# A nanobody against a nuclear transport factor 2 family protein

The target is a nuclear transport factor 2 family protein from Actinomycetes.

Target sequence: MSDTIDDIVHTYFAAWNDLDRGHRNATIEAIFTENATVIDPDWTAEGRNDIAAAIGHAREEKLGNLMLTVTKVISTHHDLALFSWHLVQPDASTAAPLATGYGVMSMEEGRINRAYNFFG

Starting nanobody, numbered sequentially along the chain like the target: QWQLVESGGGLVQAGGSLRLSCTASGFTISSFYMGWYRQTAGNEREWVAFIYPPGITVYADSVKGRFTISRDNAKNTVYLQMNSLKPEDTAVYYCATQDKENTGNPSWGQGTPVTVSS

Co-folded model of the target and the binder:
Amino acid sequence: MSDTIDDIVHTYFAAWNDLDRGHRNATIEAIFTENATVIDPDWTAEGRNDIAAAIGHAREEKLGNLMLTVTKVISTHHDLALFSWHLVQPDASTAAPLATGYGVMSMEEGRINRAYNFFG
Amino acid sequence: QWQLVESGGGLVQAGGSLRLSCTASGFTISSFYMGWYRQTAGNEREWVAFIYPPGITVYADSVKGRFTISRDNAKNTVYLQMNSLKPEDTAVYYCATQDKENTGNPSWGQGTPVTVSS
């Protein structure tokens, strides 16, 4: 598994978990291509600004203190990664996840060009 | 057991430069999100710069273009090169590591004070 792709997957989730809006937006700017697309079950976004706004809305208005954990980068090939994640309560270390899912992302020159999320 | 030790702070005239260092012991920095925060009297700590594996760097708008974060994995050390310093950069600078899953509080060093005189 490529360390670079694995690192980008984890950094993408670090942005989702970052409660500081400015820091989160800077991370999104750094990891996405200019014309990247994110497709979530509840929304779609194109371009870095719209992606930052959509992730920020979800972080600030929907997720509260809940955090996303990358459970495994399952497979990579070419410029694609398949990964799994859990939504967890940070204070309940032994509790079952509140939600689970899978994601796929494609890379272009070391940045995310497309990201897709699926609830499992 | 885990320690972060900052150094390199001091008094400098506006327009000058300083290089801060943060040496980690008890863990290997290459696998962690490492960064710098700063704090002025009466205010909350604010983020300044972060470096992520595999070397992605991000900066607060107020320092972008003037500050550079880097790391030397062989020395287990993170650096903050601060150029074109302004009086507004006066603060205590803290090295920090972020939780691997971003689920806990960051670990902090003791801080290194920087004073930029006009």

All structures and binding outcomes here are computed predictions, not measurements.

## The CDR loops

The first design combines Y52L and Y59I in CDR2. In the starting nanobody, Y52 lies against target T11 and T27 and hydrogen-bonds to target H23 and T27, while Y59 only grazes target A26. Predicted affinity falls sharply, and the starting sequence remains the parent. The variant cannot be placed reliably on the target. Losing the ring and hydroxyl of Y52 is the likelier cause, but this design cannot separate the two mutations.

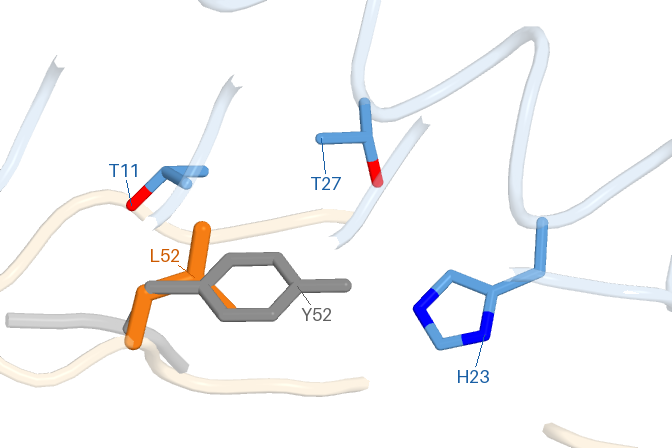
Y52L laid onto the parent's pose, with the old side chain in gray, the new one in orange, and target T11, H23 and T27 in blue. Each close-up shows one of several predicted models, with close polar atoms joined by dashes; some don't hold up in repeat predictions, and the text doesn't count them.

In CDR3, N102S shortens an asparagine that has no stable contact with the target. Predicted affinity rises, and this design becomes the parent. The serine makes no lasting contact either, so the contacts do not explain the gain.

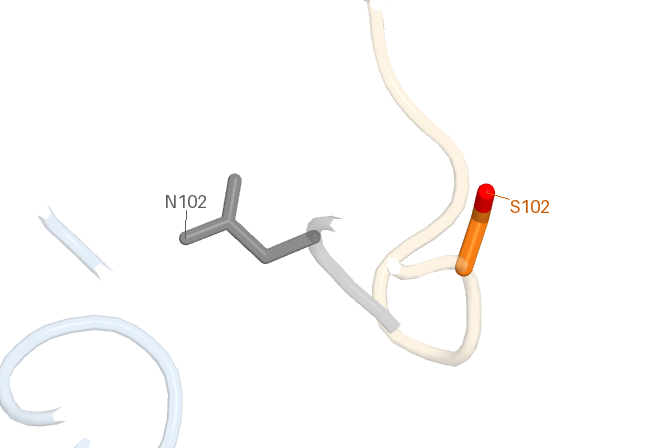
N102S, with the parent laid onto the new pose and no target residue close enough to draw.

Y52Q puts a flexible amide in place of the tyrosine that meets target T11, H23 and T27. Predicted affinity falls, so the tyrosine stays. Glutamine still hydrogen-bonds to H23 and T27 but loses the packing against the threonines. Elsewhere, binder Y33 and the backbone of P53 gain hydrogen bonds to target T11, and binder P54 reaches target T4. These apparently do not make up for the surface the ring covers.

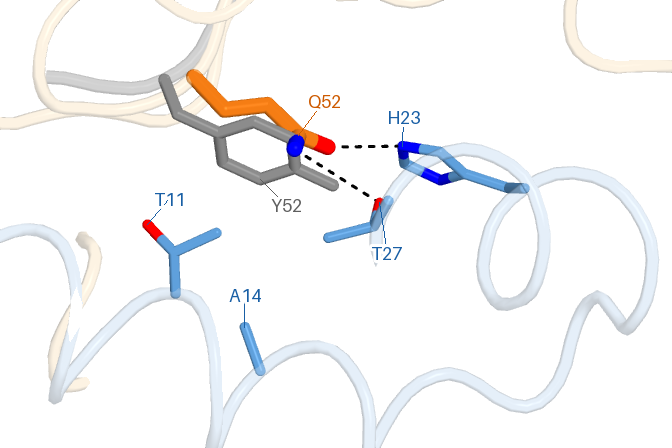
Y52Q beside target T11, A14, H23 and T27.

Next door, P53T replaces a proline that just brushes target D7. The design rises in predicted affinity and is the new parent. T53 rests against D7, while binder Y33 loses its hydrogen bond to the backbone of target H10 and its packing on A14, and binder K100 loses a salt bridge to target D6. A closer fit at D7, or a loop freed of a proline's constraint, may outweigh those losses.

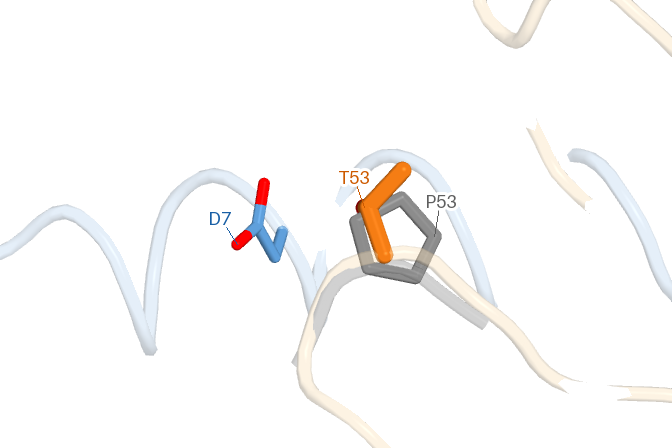
P53T next to target D7.

P106I replaces another proline, this one in CDR3 and without a persistent target contact. Predicted affinity is essentially unchanged, and the parent is kept. Isoleucine also finds no partner, which suggests that this side chain has little part in the interface.

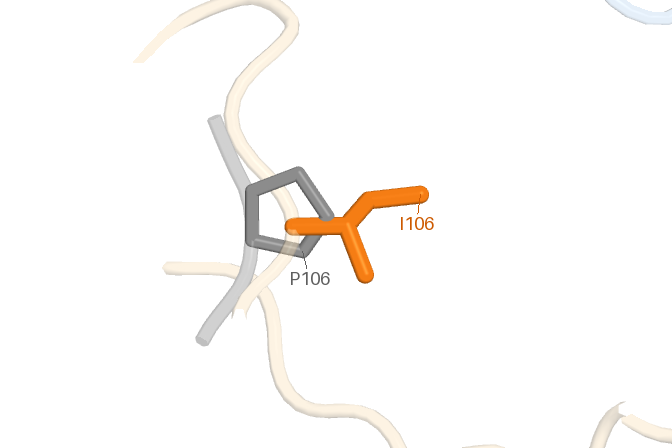
P106I, with no target residue near enough to show.

F32Y adds a hydroxyl to a CDR1 ring that has no regular contact with the target. Predicted affinity falls, and the mutation is dropped. The tyrosine does not engage the target either, so the contacts leave this loss unexplained.

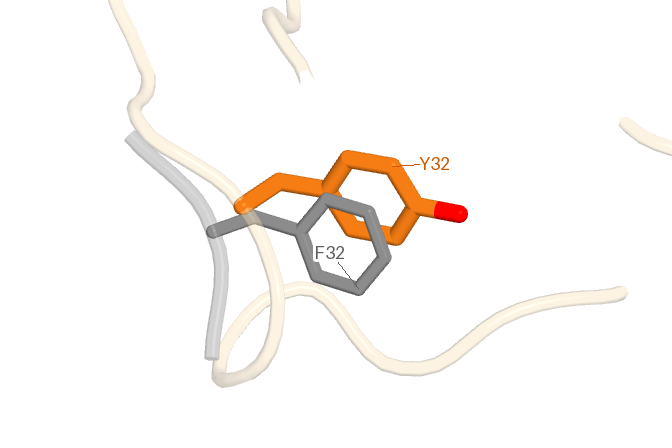
F32Y, with no target residue within drawing distance.

## The side chains facing target H23

Binder F50 sits against target H23, and F50H gives it a smaller, more polar ring. This lowers predicted affinity, so F50 is retained. Histidine still lies on H23. Binder T53 and the G55 backbone gain hydrogen bonds to target D3, and binder S102 meets target N17, but binder T103 leaves target M67. Phenylalanine is probably the better packing partner for H23, though the shifts elsewhere may contribute.

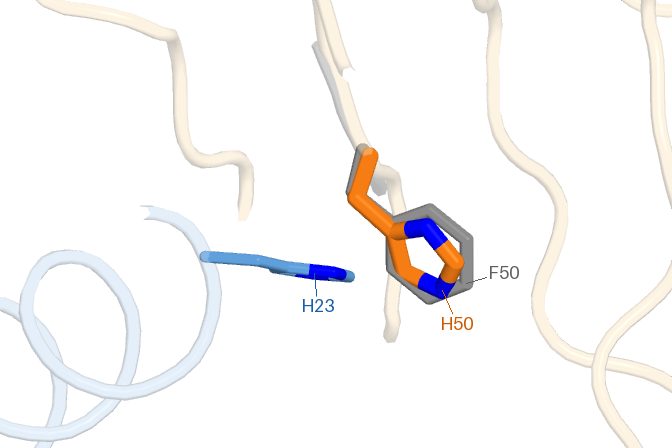
F50H against target H23.

F50K and Y52N together replace the ring on target H23 and the ring spanning target T11, H23 and T27. There is a steep fall in predicted affinity, and neither is kept. No dependable binding pose emerges. A charged chain and a short amide probably cannot replace the aromatic surface, although their separate costs are unknown.

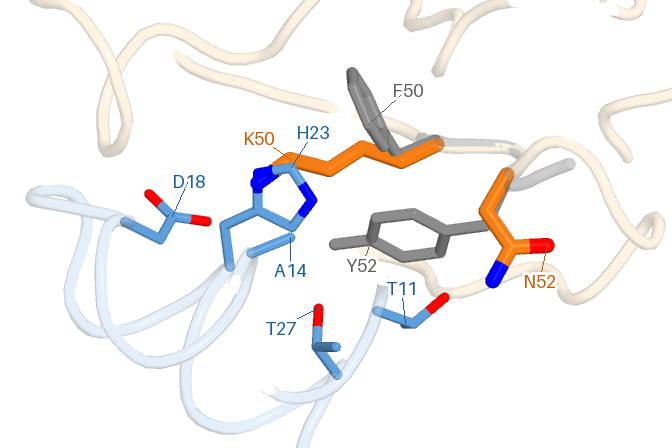
F50K and Y52N laid onto the parent's pose, near target T11, A14, D18, H23 and T27.

F50L alone keeps the side chain on target H23 hydrophobic but removes its ring. Predicted affinity falls far below the parent's, and the mutation is discarded. The model finds no convincing placement for this variant. Since histidine preserves the contact at a smaller cost, a flat ring seems to matter more here than hydrophobicity alone.

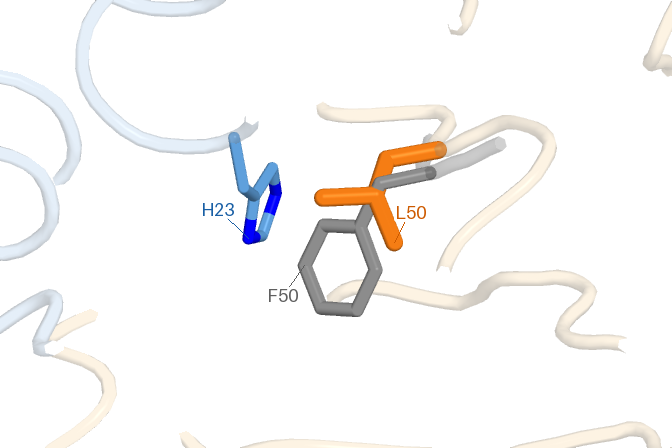
F50L and target H23.

Y52T keeps a hydroxyl, on a much shorter side chain, where tyrosine contacts target T11, H23 and T27. Predicted affinity drops steeply, and the parent stands. The binding pose is now uncertain. Threonine probably cannot reach the hydrogen-bond partners that tyrosine and glutamine both can.

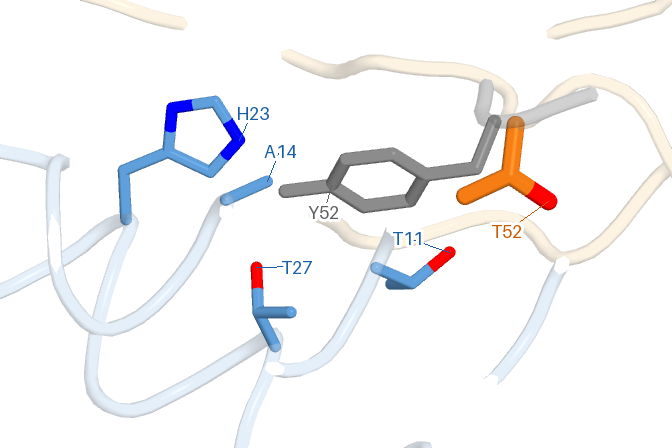
Y52T laid onto the parent's pose, with target T11, A14, H23 and T27.

## Along the target helices bearing H10 and H23

The next design pairs Y59R with E101Y. Binder Y59 skims target A26, and E101 in CDR3 hydrogen-bonds to target H10. Predicted affinity falls, and both mutations are left behind. R59 is just as marginal at A26, while Y101 leans on H10 without the hydrogen bond. Losing a carboxylate suited to histidine could explain the result, but so could the added arginine.

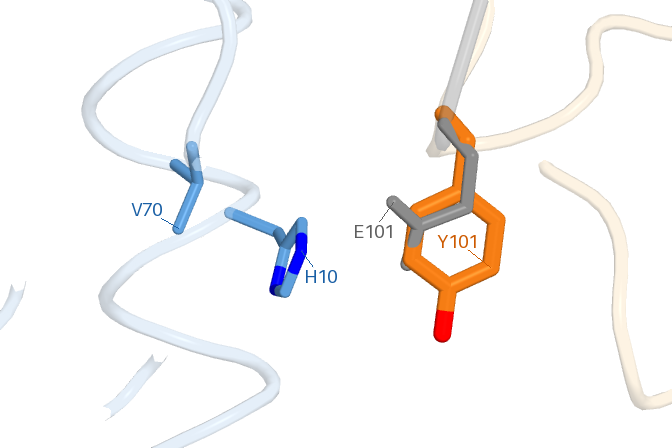
E101Y near target H10 and V70.

Y52L now comes on its own, removing the ring and hydroxyl that engage target T11, H23 and T27. The fall in predicted affinity is large, so Y52 remains. Again there is no trustworthy pose, and this mutation could by itself account for the first design's result. Leucine offers hydrophobic bulk, but its side chain is neither flat nor able to hydrogen-bond.

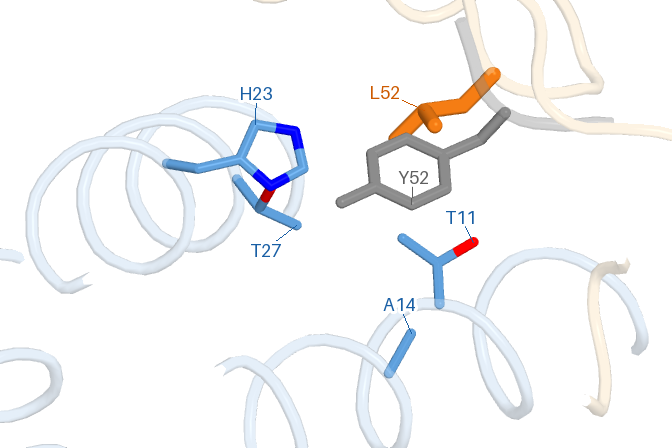
Y52L among target T11, A14, H23 and T27.

In CDR1, Y33L changes a tyrosine that in this parent only lightly touches target H10, T11 and A14. Predicted affinity falls sharply, and leucine is not adopted. L33 still grazes T11 and A14, and so small a change in contacts does not account for so large a loss.

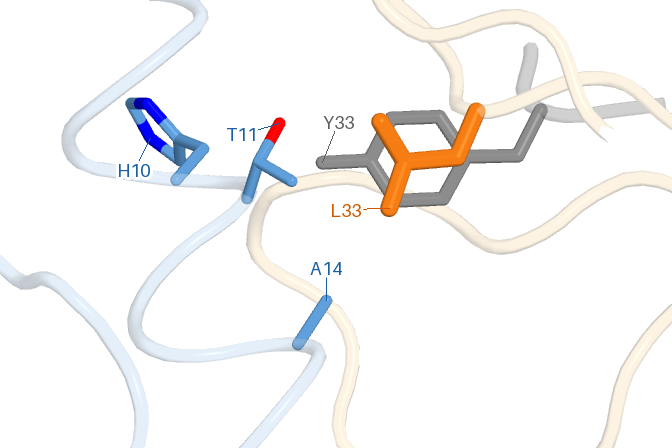
Y33L facing target H10, T11 and A14.

E101Y returns with T103Y, altering the CDR3 residues that hydrogen-bond to target H10 and rest on target M67, respectively. Predicted affinity holds about level, and the parent is unchanged. Y101 makes only glancing contact with H10, whereas Y103 spreads over target M67, T69, V88 and P90, and binder K100 regains its salt bridge to target D6. These gains may offset a loss at 101, but neither mutation is tested alone.

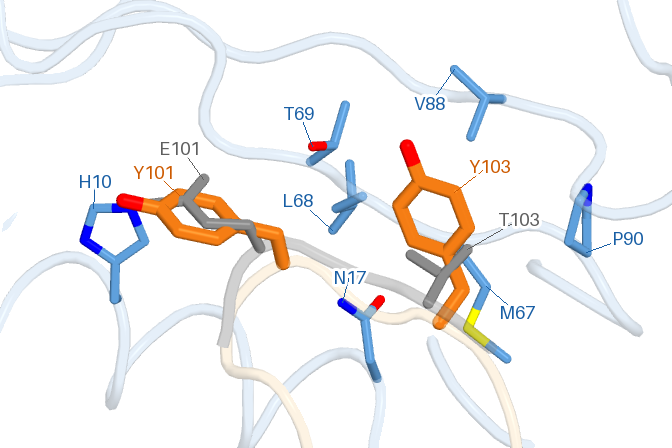
E101Y and T103Y with target H10, N17, M67, L68, T69, V88 and P90.

F50L with T53V puts aliphatic side chains at the positions touching target H23 and D7. Predicted affinity falls a long way, and the pair is rejected. The variant has no well-defined pose. F50L alone already does this, so the design says little about valine at 53.

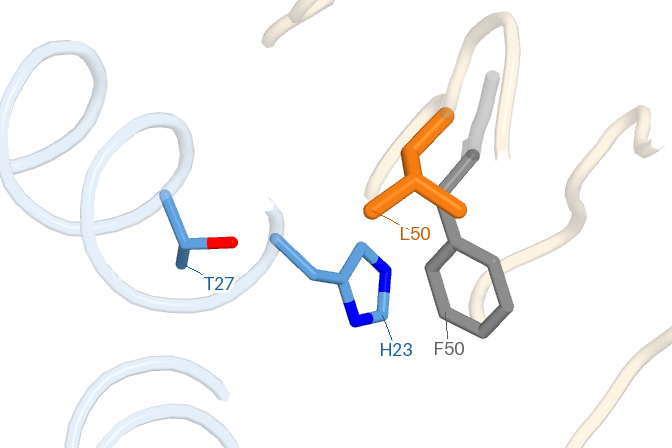
F50L beside target H23 and T27.

## Around target D7, A14 and A26

P54S replaces a CDR2 proline that has no settled target contact in this parent. Predicted affinity hardly moves, and P54 stays. Serine lies against target D7, and the salt bridge from binder K100 to target D6 reappears, so added contacts need not bring a net gain.

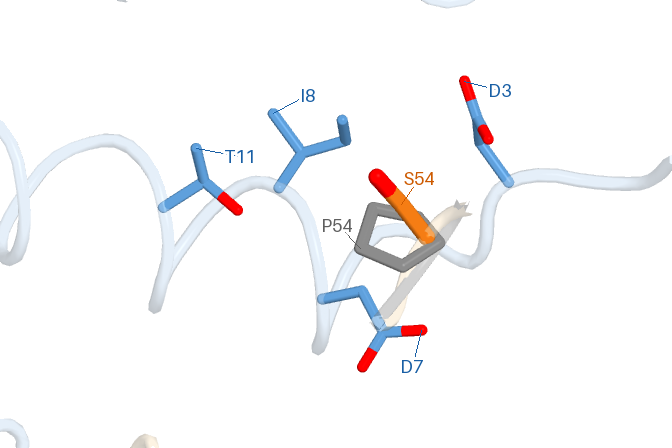
P54S near target D3, D7, I8 and T11.

Y33N comes together with S102N, which restores the starting residue. Binder Y33 sits loosely by target H10, T11 and A14, and S102 has no consistent partner. Predicted affinity rises, and both mutations pass into the parent. N33 just brushes A14, N102 now packs against it, and binder P54 meets target I8. A small polar residue at 33 may let N102 settle onto A14, which would fit serine being preferred at 102 while Y33 is present. Shrinking 33 is not enough in itself, given Y33L, and neither mutation can take the credit alone.

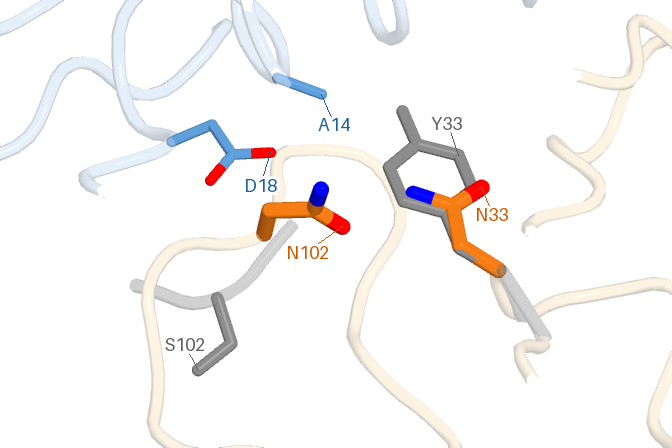
Y33N and S102N near target A14 and D18, with the parent laid onto the new pose.

Y59I on its own replaces the tyrosine at the edge of target A26. Predicted affinity stays about the same, and the parent is kept. Isoleucine has no steady partner, suggesting that the light touch on A26 is dispensable.

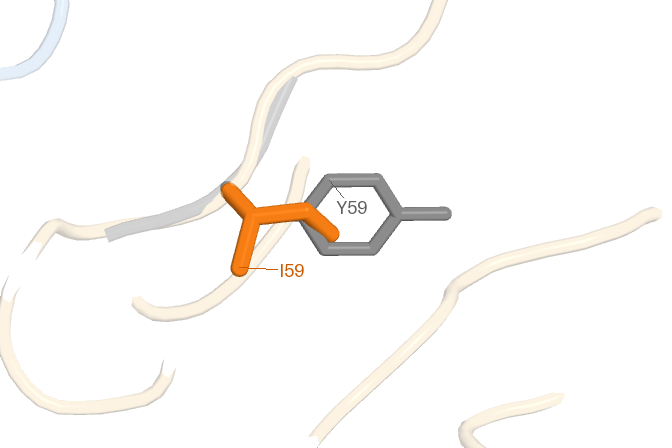
Y59I, with no target residue close enough to appear.

## The interface as a whole

The best design carries Y33N and P53T, with position 102 back to asparagine. Its predicted affinity is far above that of the start, and its interface is modelled with confidence.

Best design: QWQLVESGGGLVQAGGSLRLSCTASGFTISSFNMGWYRQTAGNEREWVAFIYTPGITVYADSVKGRFTISRDNAKNTVYLQMNSLKPEDTAVYYCATQDKENTGNPSWGQGTPVTVSS

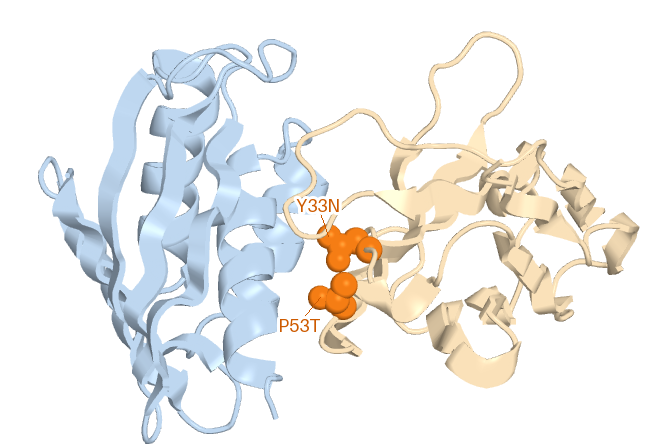
The whole final complex, with the target in pale blue, the binder in pale orange, and the side chains changed by Y33N and P53T as orange spheres.

The predictions favor an aromatic core in CDR2. Position 52 does best with tyrosine, which packs on target T11, A14 and T27 and hydrogen-bonds to H23 and T27. Position 50 does best with phenylalanine against target H23. Around them, binder W47 covers target G22, H23 and A26, V58 meets target A26, and I56 meets target I31, although these hydrophobic positions are never varied.

CDR3 supplies a more polar patch. Binder K100, also never varied, forms a salt bridge with target D7 in the best design. E101 hydrogen-bonds to target H10 and the V70 backbone and packs against F13, while T103 rests on target M67. The designs with tyrosine at 101, or at both 101 and 103, bring no gain.

At the margins, the predictions favor threonine over proline at 53 and asparagines together at 33 and 102, and they tolerate P54S, Y59I and P106I. They disfavor tyrosine at 32 and, strongly, leucine at 33. Above all, they argue against giving up the ring at 50, or the combination of ring, reach and hydrogen bonding at 52.